The starting design, an antibody Fv, sat against a plasmid-derived single-stranded DNA-binding protein from Dyadobacter, covering a loop and its neighbouring strands.

Target: MQNLTIIGNLGDDAKQVDLKDWKPFLAFSVACTRKNKAGESLTQWYNCRTSNLALLEHLTKGKKLHISGRPDFSTFTDKDGEAKVSVNISVDRIDLI

Starting design: VH: EVQLVESGGGLVQPGGSLRLSCAASGYTFSDYPIHWVRQAPGKGLEWIGGINLKADRIIFSPKFKGRFTISADTSKNTAYLQMNSLRAEDTAVYYCAREESGGSLAYWGQGTLVTVSS VL: DIQMTQSPSSLSASVGDRVTITCRASSSVYELDVHWYQQKPGKAPKLLIYSFNNLASGVPSRFSGSRSGTDFTLTISSLQPEDFATYYCQQSLFGVTFGQGTKVEIK

Folding the sequences together gives this model.
Amino acid sequence: MQNLTIIGNLGDDAKQVDLKDWKPFLAFSVACTRKNKAGESLTQWYNCRTSNLALLEHLTKGKKLHISGRPDFSTFTDKDGEAKVSVNISVDRIDLI
Amino acid sequence: EVQLVESGGGLVQPGGSLRLSCAASGYTFSDYPIHWVRQAPGKGLEWIGGINLKADRIIFSPKFKGRFTISADTSKNTAYLQMNSLRAEDTAVYYCAREESGGSLAYWGQGTLVTVSS
Amino acid sequence: DIQMTQSPSSLSASVGDRVTITCRASSSVYELDVHWYQQKPGKAPKLLIYSFNNLASGVPSRFSGSRSGTDFTLTISSLQPEDFATYYCQQSLFGVTFGQGTKVEIK
């Protein structure tokens, strides 16, 4: 079993995805901010999904969430050519704080 | 062999209605989603919507929701596109296409032309 | 909604040239996938590549696809006379969206 637990804020309203295997889910991004040793703010983004479609109207920009779920990691190259990691969470539990 | 054949196109006046048919053969009709895609003369491809009988779902591009409806008759292996309140900009060739696993559209009909003109 | 932006809109090339067409997605969702189609005048589109790098049945090996982040690329390694056509990319995660098309003309 792999589990990742985060607390963070929604970056934008959740969106309903309808055509991934025709199994609808909500997709949303969560920002977790911390400070490094130099006092600079660092933000890690997490790409979350939940099959609980009833949450659509509640998962709005800026909401603070406690999330646990199964992580998946992938790499991509951003528009500036830098390698980045995409952290994806299939949500098992979500609480609005 | 998988075949899709569109029919029902023609000339219609603005504000009119038309129903297109997509007759499918060569496979188990209810096992694969059917999508409707149109192409205005000299323009690109534009998705209208699709139906997945196995998932019991119909989905539309937001542009067409409310004016167009999609249905199917499994006894006839046929999908339908009902178009209402037609406008000149709806003039296009209308295709149906079968979705494969992973979301690609591997089988297309020949298209049927709809012309909306006064 | 997701946008798929193709570049270039058109190009002219000689037989034997390497041709590259790029499709950029407006979303970085990890599971986003892209398919490629060829369309000749008066014909329905034909699937060339599915899931960004898999050749469809009967498609010549001179066609290939790749992905770098949100950029998806179709490559024709040695352009043939029968390859003049319009090419479309397509995503199917957030509904279906096609790119605007790239017309390839043979000099």
């Amino acid at each position: 079993m792999q589990n990742l637990t985060i607390i963070g804020n929604l970056g934008d309203d959740a969106k309903q995805v309808d055509l991934k295997d025709w199994k609808p889910f909500l997709a949303f991004s969560v920002a977790c901010t911390r400070k490094n040793k130099a006092g600079e703010s660092l933000t890690q983004w997490y790409n979350c999904r939940t099959s609980n479609l009833a949450l659509l109207e509640h998962l709005t920009k800026g909401k603070k969430l406690h999330i646990s779920g199964r992580p998946d990691f992938s790499t991509f190259t951003d528009k500036d050519g830098e390698a980045k990691v995409s952290v994806n969470i299939s949500v098992d539990r979500i609480d609005l704080i | 062999e998988v075949q899709l054949v569109e029919s029902g196109g023609g000339l219609v006046q603005p504000g009119g209605s038309l129903r297109l048919s997509c007759a499918a053969s060569g496979y188990t009709f209810s096992d694969y989603p059917i999508h409707w895609v149109r192409q205005a003369p000299g323009k690109g491809l534009e998705w209208i919507g699709g139906i997945n009988l196995k998932a019991d779902r119909i989905i539309f591009s937001p542009k067409f929701k409310g004016r167009f409806t999609i249905s199917a008759d499994t006894s006839k292996n046929t999908a339908y596109l009902q178009m209402n309140s037609l406008r000149a900009e709806d003039t296009a060739v209308y295709y149906c296409a079968r979705e494969e696993s992973g979301g690609s559209l591997a089988y297309w009909g020949q298209g049927t032309l709809v012309t909306v003109s006064s | 909604d997701i946008q798929m932006t193709q570049s270039p809109s058109s190009l002219s090339a000689s037989v034997g040239d390497r041709v590259t067409i790029t499709c950029r997605a407006s979303s970085s969702v990890y599971e986003l996938d892209v398919h490629w189609y060829q369309q000749k005048p008066g014909k329905a589109p034909k699937l060339l590549i599915y899931s960004f790098n898999n050749l469809a049945s009967g498609v010549p090996s001179r066609f290939s696809g790749s992905r770098s982040g949100t950029d998806f690329t179709l490559t024709i390694s040695s352009l043939q006379p029968e390859d003049f056509a319009t090419y479309y990319c397509q995503q199917s995660l957030f509904g279906v969206t096609f790119g605007q098309g790239t017309k390839v003309e043979i000099k």

Numbering is sequential along each chain, and residues not marked heavy or light are the target's. Heavy Pro33, His35, Asn52, Arg57, Ile59 and Glu99 surrounded Trp22 in the loop, while the light chain reached Val17, Lys20, Arg49 and Asn88. All structures and binding effects here were computed, not measured.

The first variant changed heavy asparagine 52 to aspartate and light tyrosine 30 to leucine, at positions touching Trp22 and Asn88 respectively. It was predicted to bind worse, and the starting design remained the reference. No reliable pose emerged, though a charge beside Trp22 may have been costly.

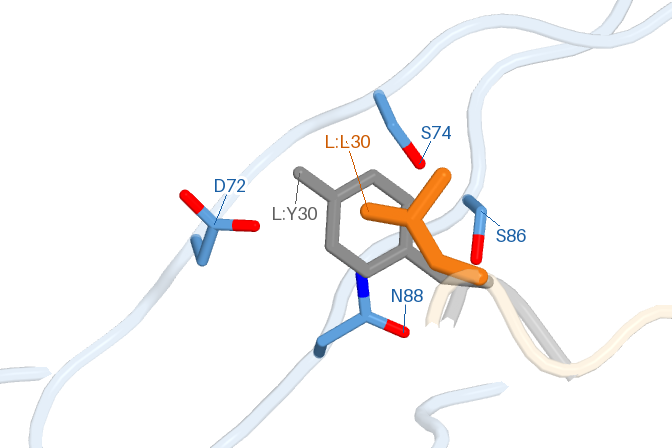
Light tyrosine 30 to leucine, overlaid on the earlier pose near Ser86 and Asn88, with the old side chain gray, the new orange and target residues blue. Here and below, any dashes link polar atoms that lie close in one sampled model; a bond that most other predictions lack is treated as absent in the text.

Next came heavy asparagine 52 to serine, beside Trp22, and light glutamate 31 to methionine, at a salt bridge with Arg49. The pair was predicted to stabilize the complex and became the reference. Light Met31 lay against Lys20 and Phe25. Heavy Ser52 kept Trp22, heavy Ala55 joined it, and heavy Arg57 hydrogen-bonded to that tryptophan's backbone. These gains apparently outweighed the salt bridge.

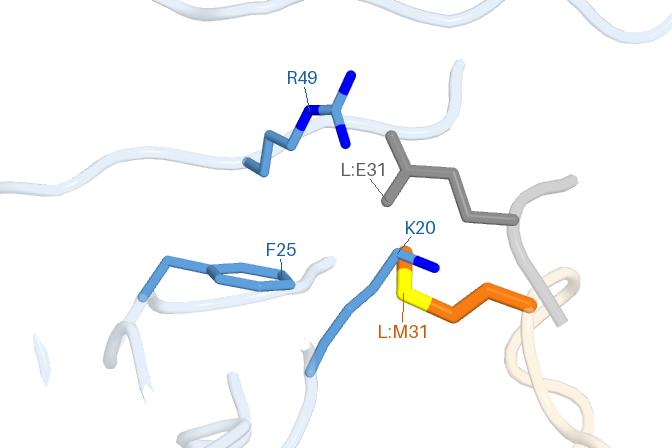
Light glutamate 31 to methionine, with Lys20, Phe25 and Arg49.

Heavy isoleucine 51 to valine, at a position grazing Trp22, was paired with light tyrosine 30 to phenylalanine, which now rested on Asn47. The substitutions were predicted to be harmless but no real help, so the reference stood. Both contacts persisted, suggesting that the missing methyl and hydroxyl mattered little in this pose.

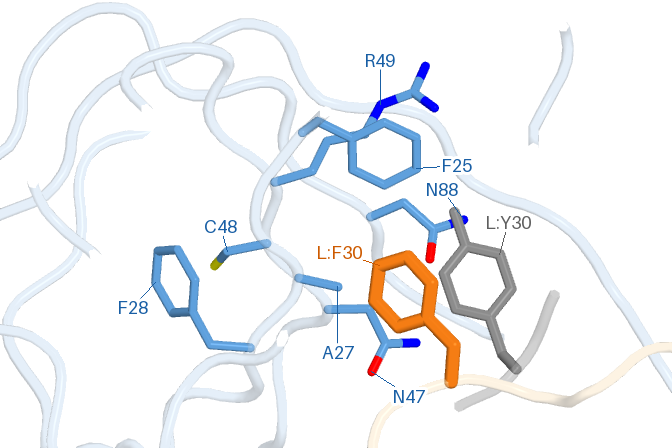
Light tyrosine 30 to phenylalanine, with Phe25, Asn47 and Arg49.

Another variant changed heavy glycine 102 to tyrosine and light phenylalanine 94 to glutamate. The glycine had no stable contact, while the phenylalanine covered Lys15, Gln16 and Val17. Predicted to bind much more tightly, it became the reference. Heavy Tyr102 packed against Val17, Leu19 and Lys20, whereas light Glu94 only brushed Lys15 and Gln16. Heavy His35 gained Leu19, light Val29 gained Ala27, and light Ser28 hydrogen-bonded to Asp12, although heavy Arg57 and light Leu93 lost hydrogen bonds to the loop's backbone. Filling empty space with a ring plausibly helped, but neither substitution was tested alone.

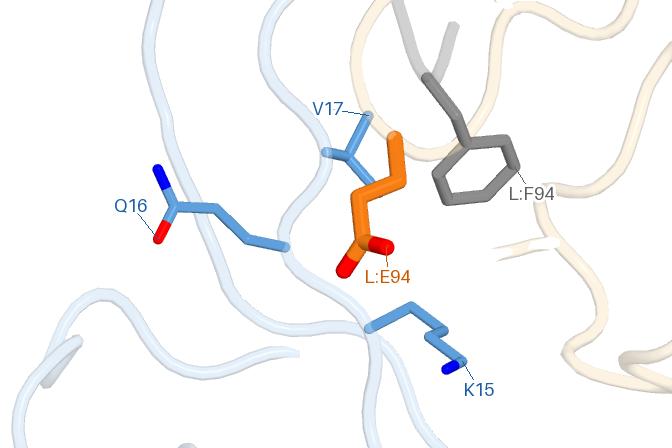
Light phenylalanine 94 to glutamate, with Lys15, Gln16 and Val17.

Heavy isoleucine 59 to lysine altered a contact with Leu19 and Trp22, and light serine 28 to glycine altered the hydrogen-bonding partner of Asp12. Together they were predicted to destabilize the complex severely. The pose was uncertain, but charge on a hydrophobic patch and a floppier light loop were both possible causes.

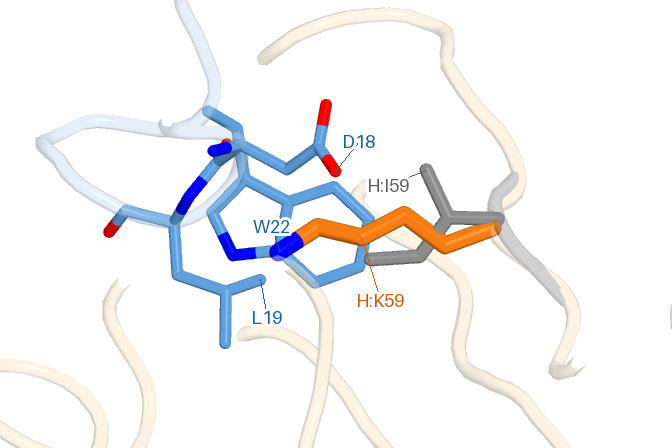
Heavy isoleucine 59 to lysine, overlaid on the earlier pose near Asp18, Leu19 and Trp22.

Heavy glycine 50 to proline came with light serine 27 to arginine. The glycine had skimmed Trp22, and the serine Asp12 and Lys15. This variant was predicted to bind far worse and gave no dependable pose. Proline may have distorted its strand, though the arginine could not be excluded.

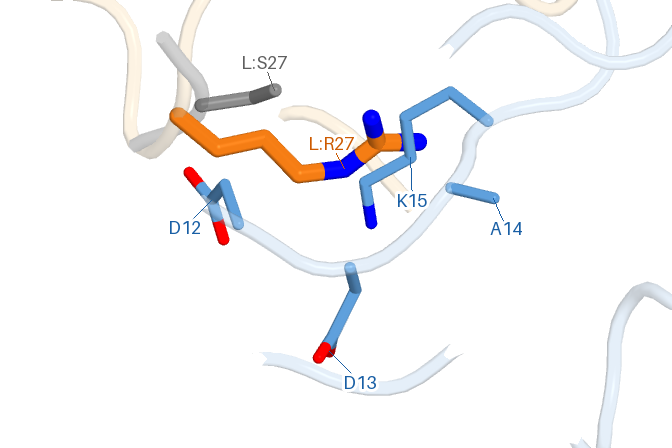
Light serine 27 to arginine, overlaid on the earlier pose near Asp12, Asp13 and Lys15.

Light tyrosine 30 to phenylalanine returned, alongside heavy arginine 57 to isoleucine. The tyrosine now touched Ala27, Phe28, Asn47 and Cys48 and hydrogen-bonded to the Cys48 backbone. The arginine formed a salt bridge with Asp18 and lay on Trp22 and Pro24. The pair was expected to reduce affinity sharply, and no trustworthy pose resulted. Neither replacement could supply its predecessor's polar bond, so the once dispensable hydroxyl may have come to matter.

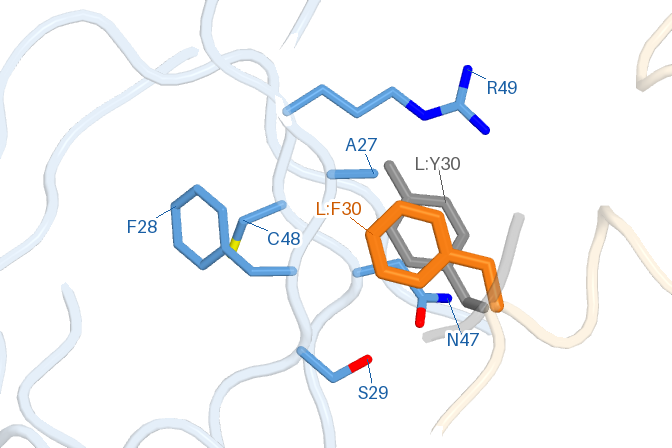
Light tyrosine 30 to phenylalanine, with Ala27, Phe28, Asn47 and Cys48.

The following variant took heavy alanine 55 to lysine, beside Trp22, and light valine 29 to isoleucine, against Lys15 and Ala27. It was predicted to bind more weakly. Heavy Lys55 added a salt bridge to Asp21, and light Ile29 traded Lys15 for Phe28. However, heavy Tyr102 lost Val17 and Leu19, and light Ser28 lost its Asp12 bond. An exposed salt bridge was probably poor compensation for that packing.

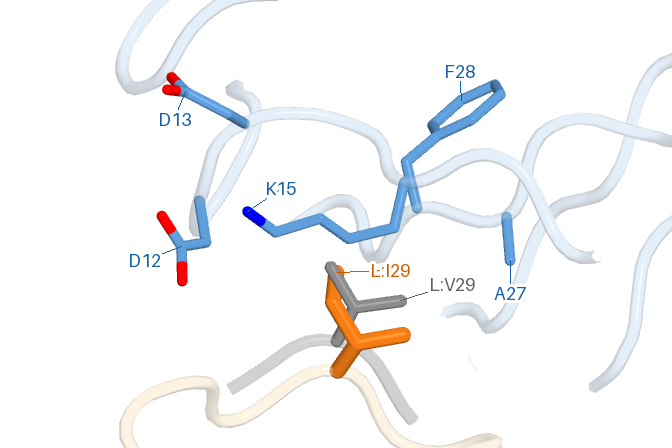
Light valine 29 to isoleucine, with Lys15, Ala27 and Phe28.

Heavy alanine 55 to proline, again at Trp22, was combined with light serine 27 to phenylalanine, at the fringe of Asp12 and Lys15. This was predicted to be very harmful. The proline kept Trp22 and the phenylalanine pressed on Asp12 and Lys15, but heavy Tyr102 and light Ser28 suffered the same losses as before. Bulk at the edge may have displaced the centre.

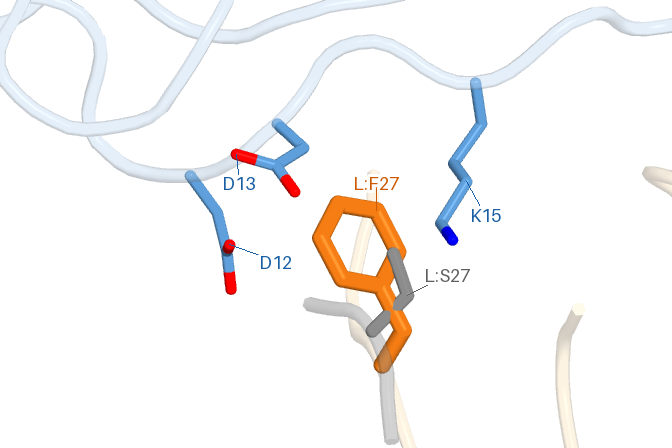
Light serine 27 to phenylalanine, with Asp12, Asp13 and Lys15.

Light tyrosine 30 to serine targeted the ring by Asn47 and Cys48, and light leucine 93 to phenylalanine a contact with Lys15. A large drop in affinity was predicted. The pose shifted, leaving light Ser30 without a lasting contact and light Phe93 on Val17 and Ala27. The same heavy Tyr102 and light Ser28 contacts vanished. Serine was probably too short to anchor the loop, and the new ring may have competed for Val17.

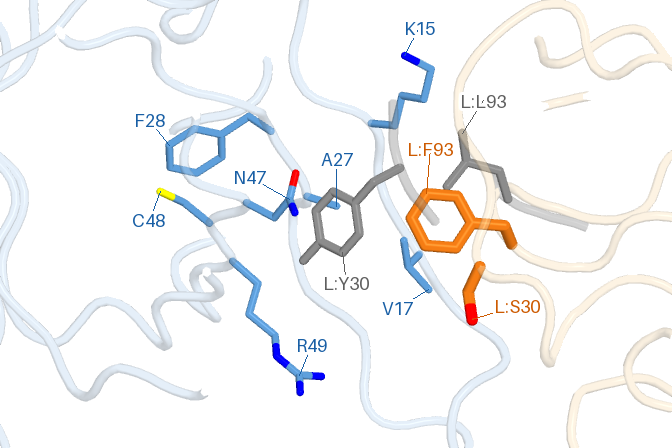
Light leucine 93 to phenylalanine and tyrosine 30 to serine, with Val17, Ala27, Asn47 and Cys48.

Heavy isoleucine 51 to valine, still marginal to Trp22, reappeared with light valine 29 to asparagine, against Lys15 and Ala27. The variant was expected to enhance affinity greatly and became the reference. Heavy Val51 stayed marginal, while light Asn29 kept Lys15 and hydrogen-bonded to the Ala27 backbone. Exposed strand backbone suits an amide, making this the likelier, though unisolated, cause. Light Ser28 lost its Asp12 bond here too, so that bond seemed dispensable.

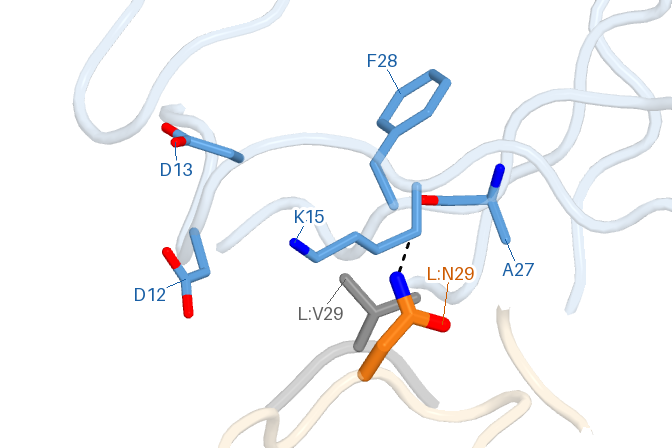
Light valine 29 to asparagine, with Asp12, Lys15 and Ala27.

Heavy isoleucine 59 to methionine, then against Asp18 and Trp22, accompanied light methionine 31 to tryptophan, among Val17, Lys20, Phe25 and Ala27. The pair was predicted to destabilize the complex markedly. Heavy Met59 added Leu19, while light Trp31 left Lys20 and reached Asn47, Cys48 and Arg49. Light Tyr30 and Leu93 gained contacts, but heavy His35 lost Leu19, heavy Tyr102 lost Val17 and light Ile2 lost Lys15. The large indole may have upset the overall fit.

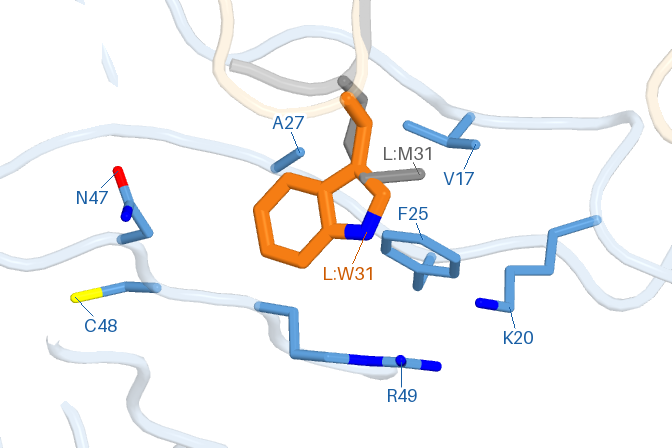
Light methionine 31 to tryptophan, with Val17, Lys20, Phe25 and Arg49.

Heavy valine 51 to phenylalanine was tried with heavy glutamate 99 to phenylalanine. The valine had grazed Trp22, and the glutamate had hydrogen-bonded to it. Binding was predicted to be far worse. Heavy Phe51 made no consistent contact, heavy Phe99 touched Leu19, and heavy Pro33, His35 and Ser52 all lost Trp22. Added bulk and the missing hydrogen-bond acceptor probably spoiled the tryptophan's pocket.

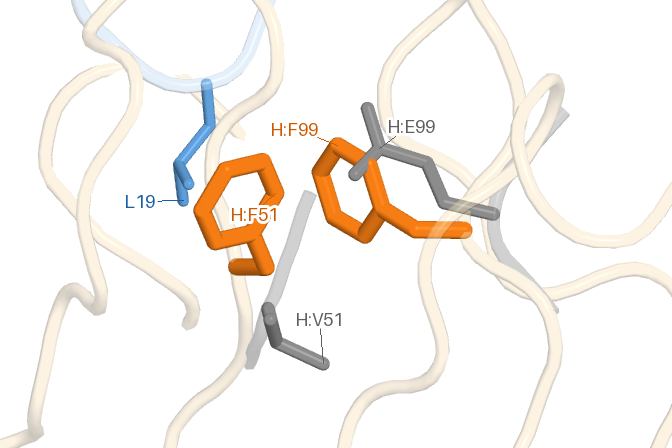
Heavy glutamate 99 and valine 51, each changed to phenylalanine, near Leu19, with the old binder overlaid on the new pose.

Heavy valine 51 to isoleucine, a reversion at the edge of Trp22, came with light methionine 31 to phenylalanine, in the Val17 and Phe25 patch. The combination was predicted to be harmful. Both positions kept their partners, so the contacts did not explain the result.

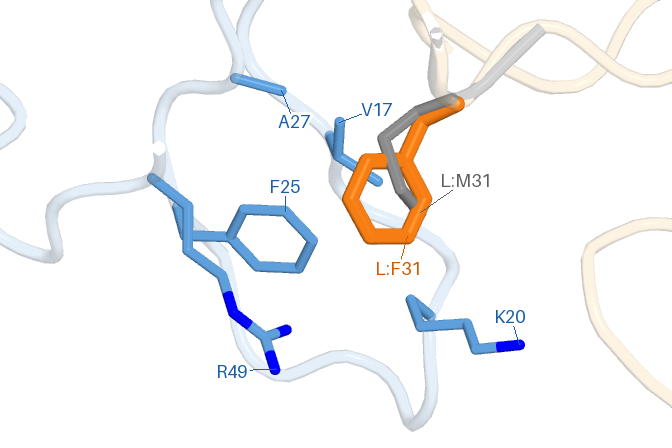
Light methionine 31 to phenylalanine, with Val17, Lys20, Phe25 and Ala27.

Heavy tyrosine 102 to valine replaced the ring on Val17, Leu19 and Lys20, and light valine 96 to methionine lengthened a residue skimming Leu19. This variant was predicted to bind more weakly. Light Met96 settled on Leu19, but heavy Val102 merely brushed Lys20, heavy His35 lost Leu19 and light Ile2 lost Lys15. Valine was probably too small to span the patch.

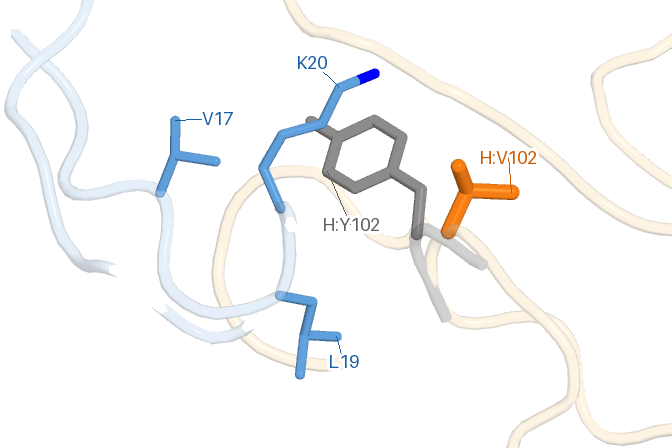
Heavy tyrosine 102 to valine, with Val17, Leu19 and Lys20.

Light serine 92 to glycine and light leucine 93 to glycine removed side chains that grazed Leu19 and packed on Lys15, respectively. They were expected to reduce affinity steeply. Light Gly92 stayed near Leu19, light Gly93 formed a backbone hydrogen bond with Asp18, and heavy Glu99 packed on Trp22. Yet heavy Ile59 lost Asp18, and heavy Tyr102 lost Val17 and Leu19. Adjacent glycines may have left the loop too flexible.

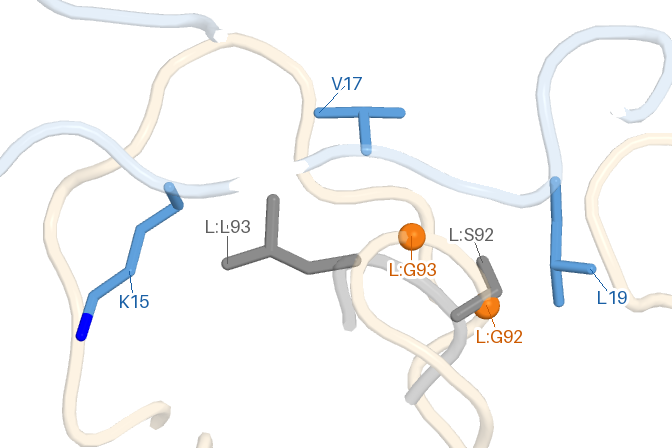
Light leucine 93 and serine 92, each changed to glycine, with Lys15, Val17 and Leu19.

The best design overall was the reference that introduced light Asn29, also carrying heavy Val51, Ser52 and Tyr102 and light Met31 and Glu94. It was predicted to bind far better than the start, with a confidently modelled interface.

Final design: VH: EVQLVESGGGLVQPGGSLRLSCAASGYTFSDYPIHWVRQAPGKGLEWIGGVSLKADRIIFSPKFKGRFTISADTSKNTAYLQMNSLRAEDTAVYYCAREESYGSLAYWGQGTLVTVSS VL: DIQMTQSPSSLSASVGDRVTITCRASSSNYMLDVHWYQQKPGKAPKLLIYSFNNLASGVPSRFSGSRSGTDFTLTISSLQPEDFATYYCQQSLEGVTFGQGTKVEIK

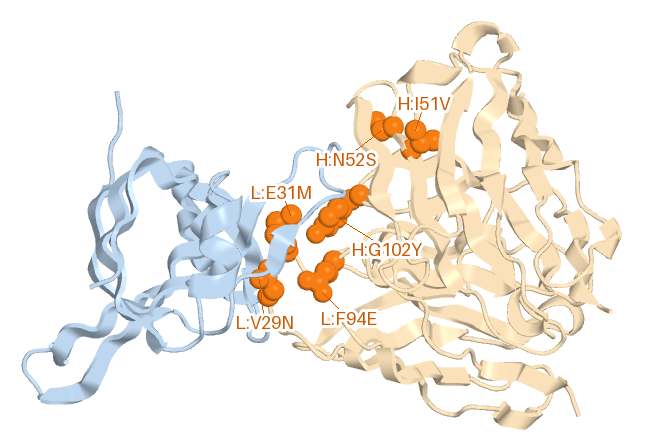
The final complex, with the target pale blue, the binder pale orange and side chains differing from the start as orange spheres.

The predictions favor enclosing Trp22 with heavy Pro33, His35, a small neutral residue at 52 and a hydrophobic one at 59, while heavy Glu99 supplies a hydrogen bond and heavy Arg57 pairs with Asp18. They favor an aromatic ring at heavy 102 across Val17, Leu19 and Lys20, and a flexible hydrophobic chain at light 31 reaching Phe25. Along the strands, they favor an amide at light 29 and a tyrosine at light 30, bonding to the Ala27 and Cys48 backbones, with light Ile2 and Leu93 against Lys15.

Because substitutions came in pairs, individual preferences remain inferences. The predictions argue against added charge or proline around Trp22, large side chains at light 27, rings at light 31 or heavy 99, and glycines at light 92 and 93. New contacts did not pay when heavy Tyr102 lost its hold on Val17.